# Varying a nanobody against a Penicillium protein

The nanobody covered a surface of helices, loops and strand edges on its target, an aminoglycoside phosphotransferase domain-containing protein from Penicillium. All structures and binding effects described here were computed, not measured.

Target sequence, possibly a single domain: MTKFSSIAENLPDESVREMNFLDSSFFKEPSKSLPTPAQVRALSTDIHANPQPQPVVFEECEVFVKFGPYVTVAEAQCLWMIKRTFGNEIPVPEIFGWRVDEENYVFLYMELIQGQTLQDGWNELDS

Starting nanobody: QVQLQESGGGLVQPGGSLRLSCAASGSVSGPNIMGWYRQAPGKQREPVAISIRGDITKYAEPVKGRFTISRDNAQNKVYLQMNSLKPEDTAVYYCWLFEFDTLRGSWGQGTQVTVSS

Here is the predicted structure of the unmutated complex.
Amino acid sequence: MTKFSSIAENLPDESVREMNFLDSSFFKEPSKSLPTPAQVRALSTDIHANPQPQPVVFEECEVFVKFGPYVTVAEAQCLWMIKRTFGNEIPVPEIFGWRVDEENYVFLYMELIQGQTLQDGWNELDS
Amino acid sequence: QVQLQESGGGLVQPGGSLRLSCAASGSVSGPNIMGWYRQAPGKQREPVAISIRGDITKYAEPVKGRFTISRDNAQNKVYLQMNSLKPEDTAVYYCWLFEFDTLRGSWGQGTQVTVSS
């Protein structure tokens, strides 16, 4: 059985506005909930003033949140597929879910990867 | 921000061939994945083929043996050679890029492929 073909047939439904990947490591504890879009935006610059905000880190629950008007659910689908296909062979973060808020901005919730910057950390992993 | 531009789509007869190209504009540095997804009318977007660093390729089951993904790293392009085309291959084909350095996924605008008599 090829992992890619099986995973490709079951991509997460992009029309869902509140996605939780219940089989991900974050939801091993069923009482956990992802930070809300409002909580994320409260820790960041106003999207309307800066449409490419820096990602927000919630260290207590170890979640990294990428969001903004140019972020898409398709990015989450791709991370999901890569992780299920390749596991730890490719150093991508595990995706936990997504939210689409009332202004249709997308929030991607993923594993917090330890590193100096995302770019520096991933450059080192490639070697 | 990287921008992706697909080309090479069109109308082709069943059994025919097309070669899709995707060029990345902007700076693409470091390890990345490029690939192709497609969306037929009334269906969800589905993966077609992925090239990881140019040395690992994966294909969706319906296209195995008919489609070949390849890369030109010097020009930052990815190609999809599509042979033995069938009407069910009719879709908008999207190029996709994931950059490990920034954890960014990018989609192209899509190119229409229509397989019809």

Numbering runs sequentially along each chain, and every mutation was in the binder. Each candidate was compared with the parent sequence, the best design up to that point.

## 1. D101R and G105L

In CDR3, Asp101 grazed the target's Gln119, and Gly105 grazed its Glu75. The pair was evaluated for binding, and the prediction was strongly favorable, making this the parent sequence.

Arg101 found no steady partner, while Leu105 lay against the target's Glu75 and Cys78 and made a backbone hydrogen bond to Glu75. CDR2 also gained contacts. Leucine plausibly filled space that glycine left empty, though neither mutation was tested alone.

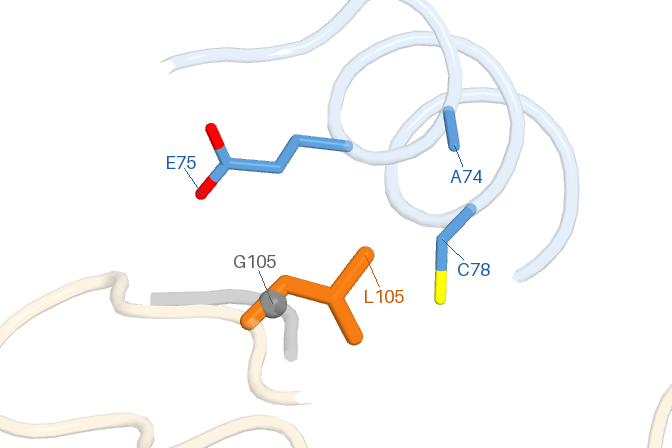
G105L beside target Ala74, Glu75 and Cys78, with the old side chain gray, the new one orange and target residues blue. Here and below, any dashes link polar atoms that lie close in one sampled model; the discussion ignores those that don't recur across predictions.

## 2. L103D

Leu103 in CDR3 rested on the target's Phe64 and Pro93, its backbone hydrogen-bonded to Lys66. With aspartate there, predicted affinity fell sharply.

The complex could not be modeled reliably. A short, charged side chain probably suited this nonpolar patch poorly.

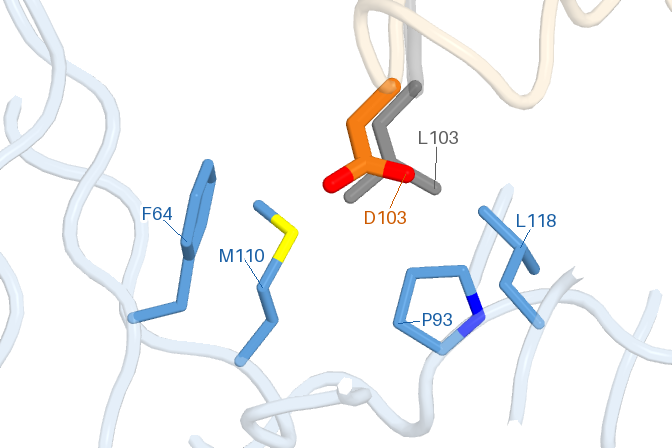
L103D with target Phe64, Pro93, Met110 and Leu118.

## 3. R53N and F100Y

Arg53 in CDR2 bonded to the target's Leu125 backbone and formed a salt bridge with Asp126. Phe100 in CDR3 touched target Ile90, Pro91, Val92 and Trp122. When both mutations were modeled, the complex was greatly destabilized.

The binder shifted. Asn53 hydrogen-bonded to Asp126, while Tyr100 bonded to the Pro91 backbone and left Ile90 and Val92. The new bonds may not have repaid the disturbed packing.

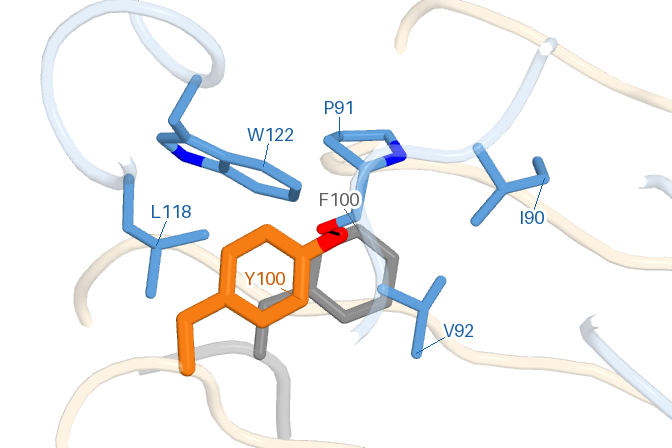
F100Y among target Ile90, Pro91, Val92, Leu118 and Trp122.

## 4. R53L and L105N

Arg53 engaged the target's Leu125 and Asp126, and Leu105 its Glu75 and Cys78. The computed verdict on this pair was strongly unfavorable.

No dependable binding arrangement emerged. A salt bridge and a nonpolar side chain were removed together, so their costs could not be separated.

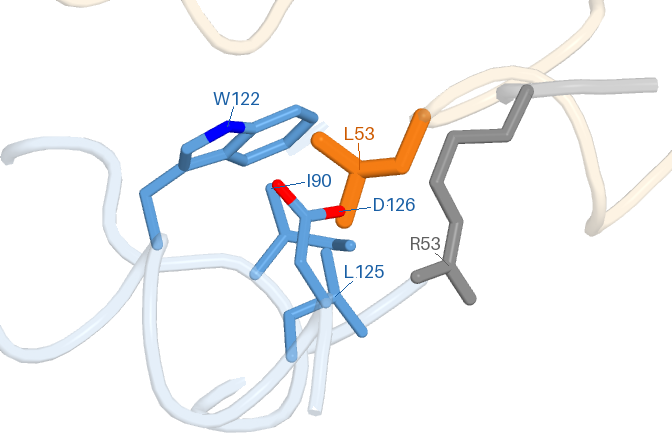
R53L, overlaid on the parent's pose, near target Ile90, Trp122, Leu125 and Asp126.

## 5. L103K

Lysine replaced the leucine that covered the target's Phe64 and Pro93. Predicted affinity dropped steeply.

The binder moved, and Lys103 touched target Phe64 and Met110 but lost Pro93 and the backbone bond to Lys66. After aspartate, this suggested that neither charge suited the site.

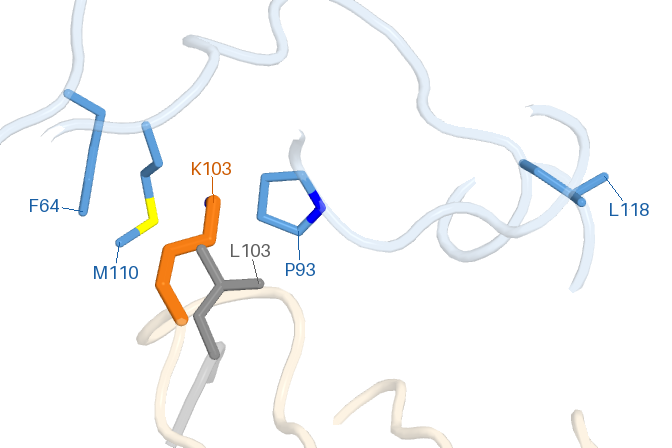
L103K with target Phe64, Pro93, Met110 and Leu118.

## 6. L105R

Leu105 sat against the target helix bearing Glu75 and Cys78. When arginine was modeled there, the complex was severely destabilized.

The binder's placement became uncertain. Although Glu75 offered an opposite charge, arginine was probably too long and polar for this spot.

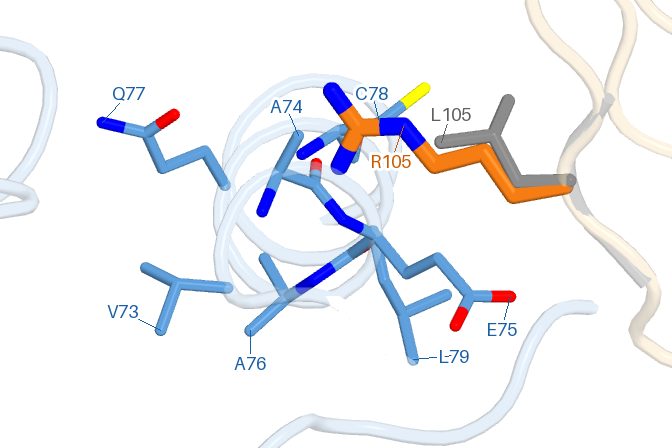
L105R, overlaid on the parent's pose, along target Val73 to Leu79.

## 7. R53Q and L105I

Arg53 paired with the target's Asp126, and Leu105 contacted its Glu75 and Cys78. The predicted effect of these mutations was strongly unfavorable.

Gln53 touched target Trp122 instead. Ile105 still met Glu75 but lost the backbone bond and Cys78. Branching closer to the backbone may have spoiled the fit, though R53Q could also have contributed.

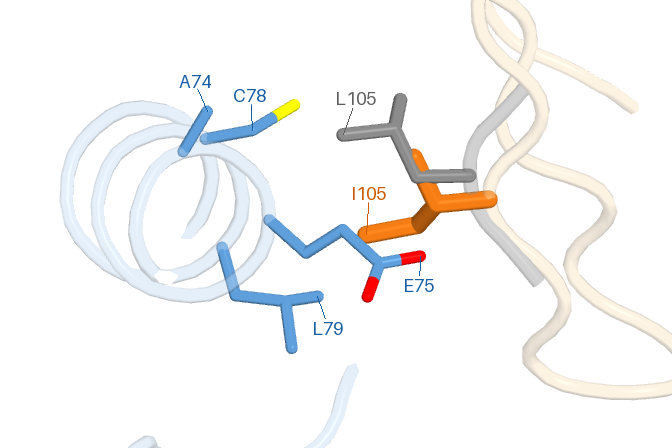
L105I beside target Ala74, Glu75, Cys78 and Leu79.

## 8. I52A and I56R

In CDR2, Ile52 touched the target's Phe86, Ile90 and Trp122, while Ile56 touched Phe86. With both mutations in place, predicted affinity rose greatly, and this became the parent sequence.

Ala52 kept only Phe86, and Arg56 merely brushed target Phe86, Glu89 and Leu125. Elsewhere, the binder's Phe98 reached target Cys78, and the backbone of its Thr102 bonded to Lys66. The local contacts did not explain the gain, but less bulk at 52 may have let the binder settle differently.

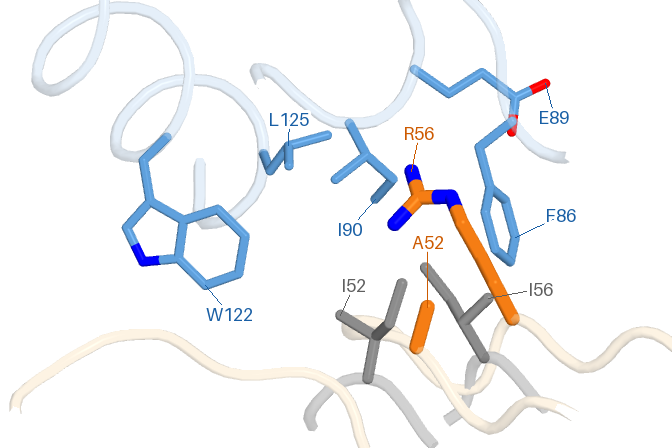
I52A and I56R near target Phe86, Glu89, Ile90, Trp122 and Leu125.

## 9. R53L and L103A

In this parent, Arg53 met the target's Trp122 and Asp126, while Leu103 covered its Pro93 and Met110. The modeled mutations destabilized the complex considerably.

Leu53 had no lasting contact. Ala103 kept the backbone bond to target Lys66 but seemed too small to reach the nonpolar patch. Either loss could have mattered.

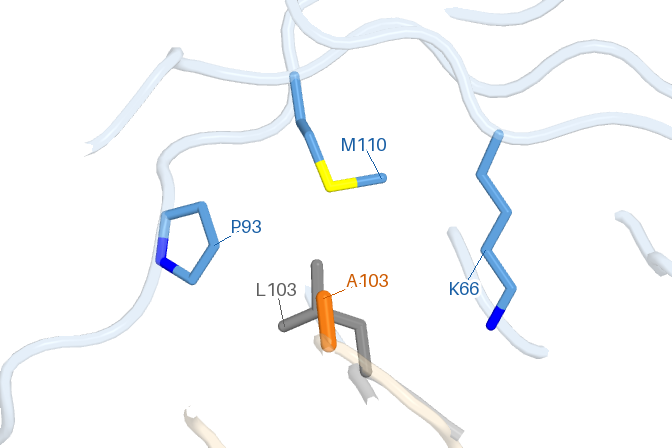
L103A with target Lys66, Pro93 and Met110.

## 10. F100Y and L103Y

Phe100 touched the target's Ile90, Val92 and Trp122, and Leu103 its Pro93 and Met110. The two tyrosines were evaluated together, and the prediction was unfavorable.

Tyr100 lost Trp122, whereas Tyr103 kept leucine's contacts and added target Phe64. Larger rings with polar hydroxyls may have fitted these nonpolar sites less well.

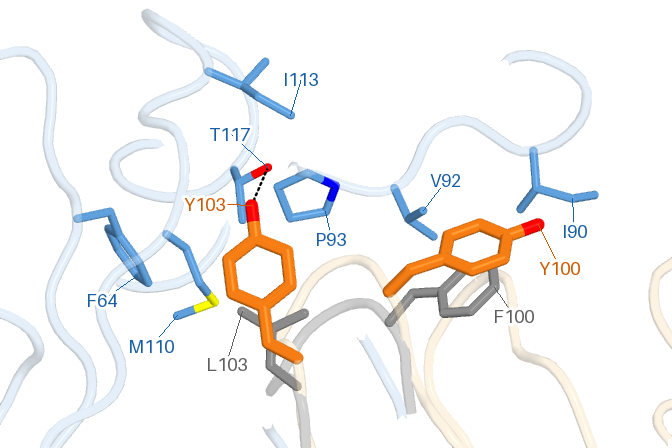
L103Y and F100Y among target Phe64, Ile90, Val92, Pro93, Met110 and nearby residues.

## 11. F100L

Leucine replaced the phenylalanine lying against the target's Ile90, Val92 and Trp122. Predicted affinity rose, and the mutation joined the parent sequence.

Leu100 retained Ile90 and Trp122 but released Val92, and the binder's Arg101 gained a hydrogen bond to target Gln119. A smaller, flexible hydrophobic side chain apparently fitted better than a ring.

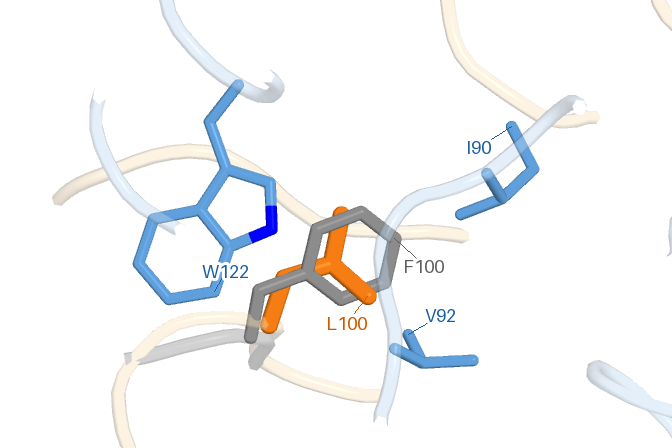
F100L with target Ile90, Val92 and Trp122.

## 12. Y59I

Tyr59 in CDR2 shared a backbone-to-backbone hydrogen bond with the target's Ile7. With isoleucine modeled, the complex was essentially unaffected, so the parent sequence stayed.

Ile59 only skimmed target Ser6 and Ile7. The ring and that bond both appeared dispensable.

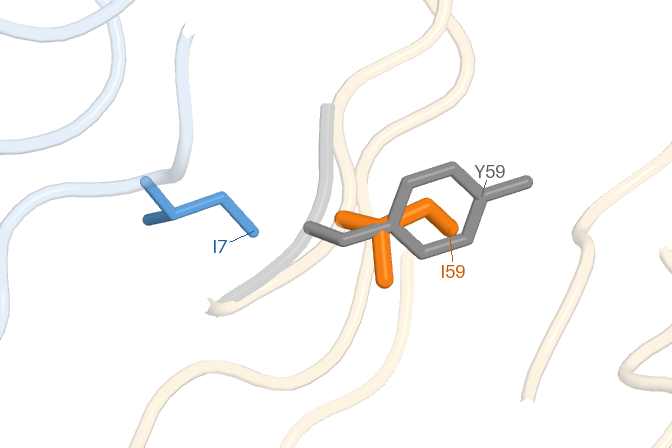
Y59I beside target Ile7.

## 13. F98Y and L103I

Phe98 in CDR3 rested on the target's Cys78, Leu79 and Ile82, and Leu103 on its Pro93 and Met110. The computed verdict on these mutations was strongly unfavorable.

Both new residues kept the old partners, so their contacts did not account for the drop. A poorly placed hydroxyl or altered branching might have been responsible.

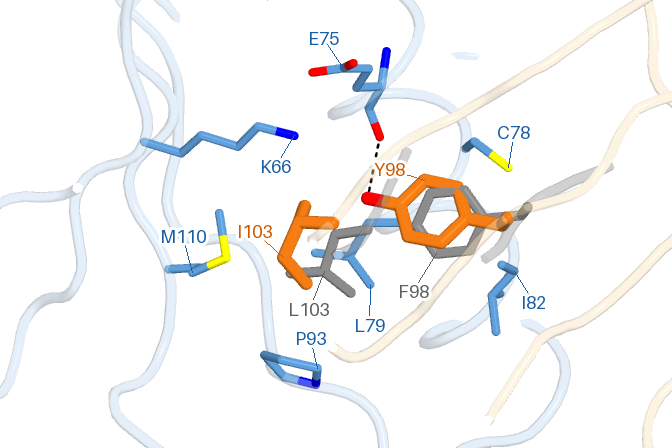
L103I and F98Y with target Lys66, Cys78, Leu79, Ile82, Pro93 and Met110.

## 14. I33L and T102V

Ile33 in CDR1 touched the target's Ile82, while Thr102 in CDR3 bonded through its backbone to target Lys66. With both replaced, predicted affinity held, and neither mutation was kept.

Leu33 added target Phe86. Val102 preserved the bond, which needed no side-chain hydroxyl.

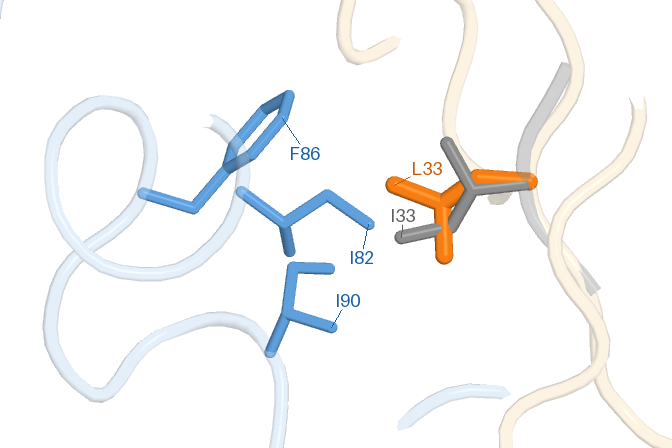
I33L near target Ile82, Phe86 and Ile90.

## 15. R101E

Arg101 hydrogen-bonded to the target's Gln119 and leaned on Trp122. When this charge reversal was modeled, the complex was about as stable as before, and arginine stayed.

Glu101 had only a glancing contact with Gln119. Arginine's interactions therefore seemed to contribute little, hinting that G105L had mattered more in the first candidate.

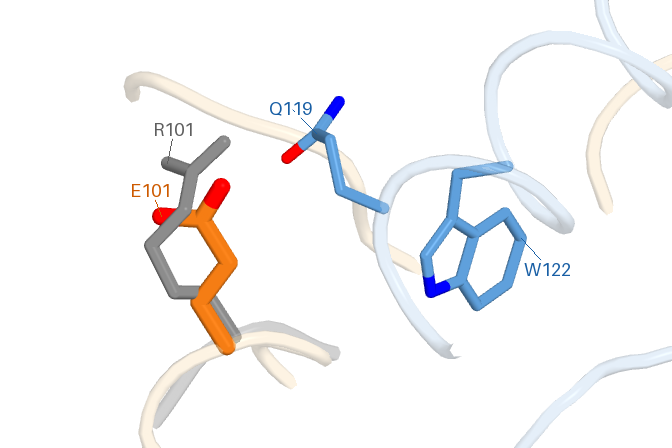
R101E with target Gln119 and Trp122.

## 16. R53Y

Arg53 formed a salt bridge with the target's Asp126. Tyrosine was evaluated in its place, and the prediction was neutral, leaving the parent sequence unchanged.

Tyr53 lay against target Leu125, perhaps offsetting the lost charge pair. The salt bridge thus looked replaceable, and earlier losses involving position 53 may have owed more to the accompanying mutations.

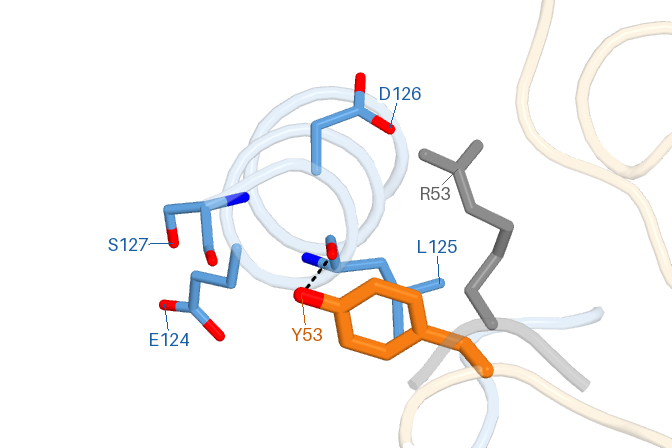
R53Y beside target Glu124, Leu125, Asp126 and Ser127.

## 17. R56E and F98Y

Arg56 lightly touched the target's Phe86, Glu89, Ile90 and Leu125, while Phe98 contacted its Cys78, Leu79 and Ile82. With both mutations, predicted affinity fell.

Glu56 sat near the like-charged Glu89, suggesting repulsion. Tyr98 kept its contacts, but its hydroxyl may also have carried a cost.

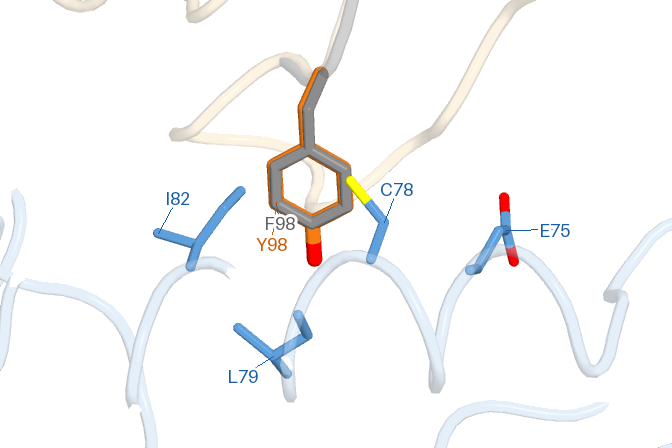
F98Y with target Glu75, Cys78, Leu79 and Ile82.

## What the target wants

The best design was candidate 11, carrying I52A, I56R, F100L, D101R and G105L. It was predicted to bind far better than the starting nanobody, with a confidently modeled interface.

Final sequence: QVQLQESGGGLVQPGGSLRLSCAASGSVSGPNIMGWYRQAPGKQREPVAISARGDRTKYAEPVKGRFTISRDNAQNKVYLQMNSLKPEDTAVYYCWLFELRTLRLSWGQGTQVTVSS

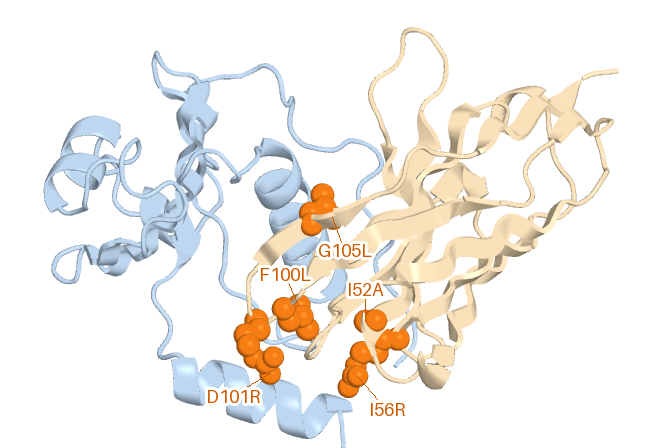
The final complex, with the target pale blue, the binder pale orange and side chains that differ from the start as orange spheres.

The predictions favored a hydrophobic CDR3 of well-matched shapes. Binder Leu100 suited the target's Ile90 and Trp122, Leu103 its Pro93 and Met110, and Leu105 its Ala74, Glu75 and Cys78. Phe98 covered target Cys78, Leu79 and Ile82, while CDR3 backbone bonds reached Lys66 and Glu75. Binder Tyr37, Pro47, Ile50 and Trp96 surrounded target Met81, though none was varied.

In CDR2, the predictions favored small Ala52 together with Arg56. Arginine or tyrosine served at 53, and positions 33, 59, 101 and 102 tolerated the replacements tried.

The clearest changes to avoid, by these predictions, were either charge at 103 and arginine at 105. Other replacements of those leucines, tyrosine at 98 or 100, and glutamate at 56 also accompanied weaker predicted binding, but only in pairs, so their individual costs remained uncertain.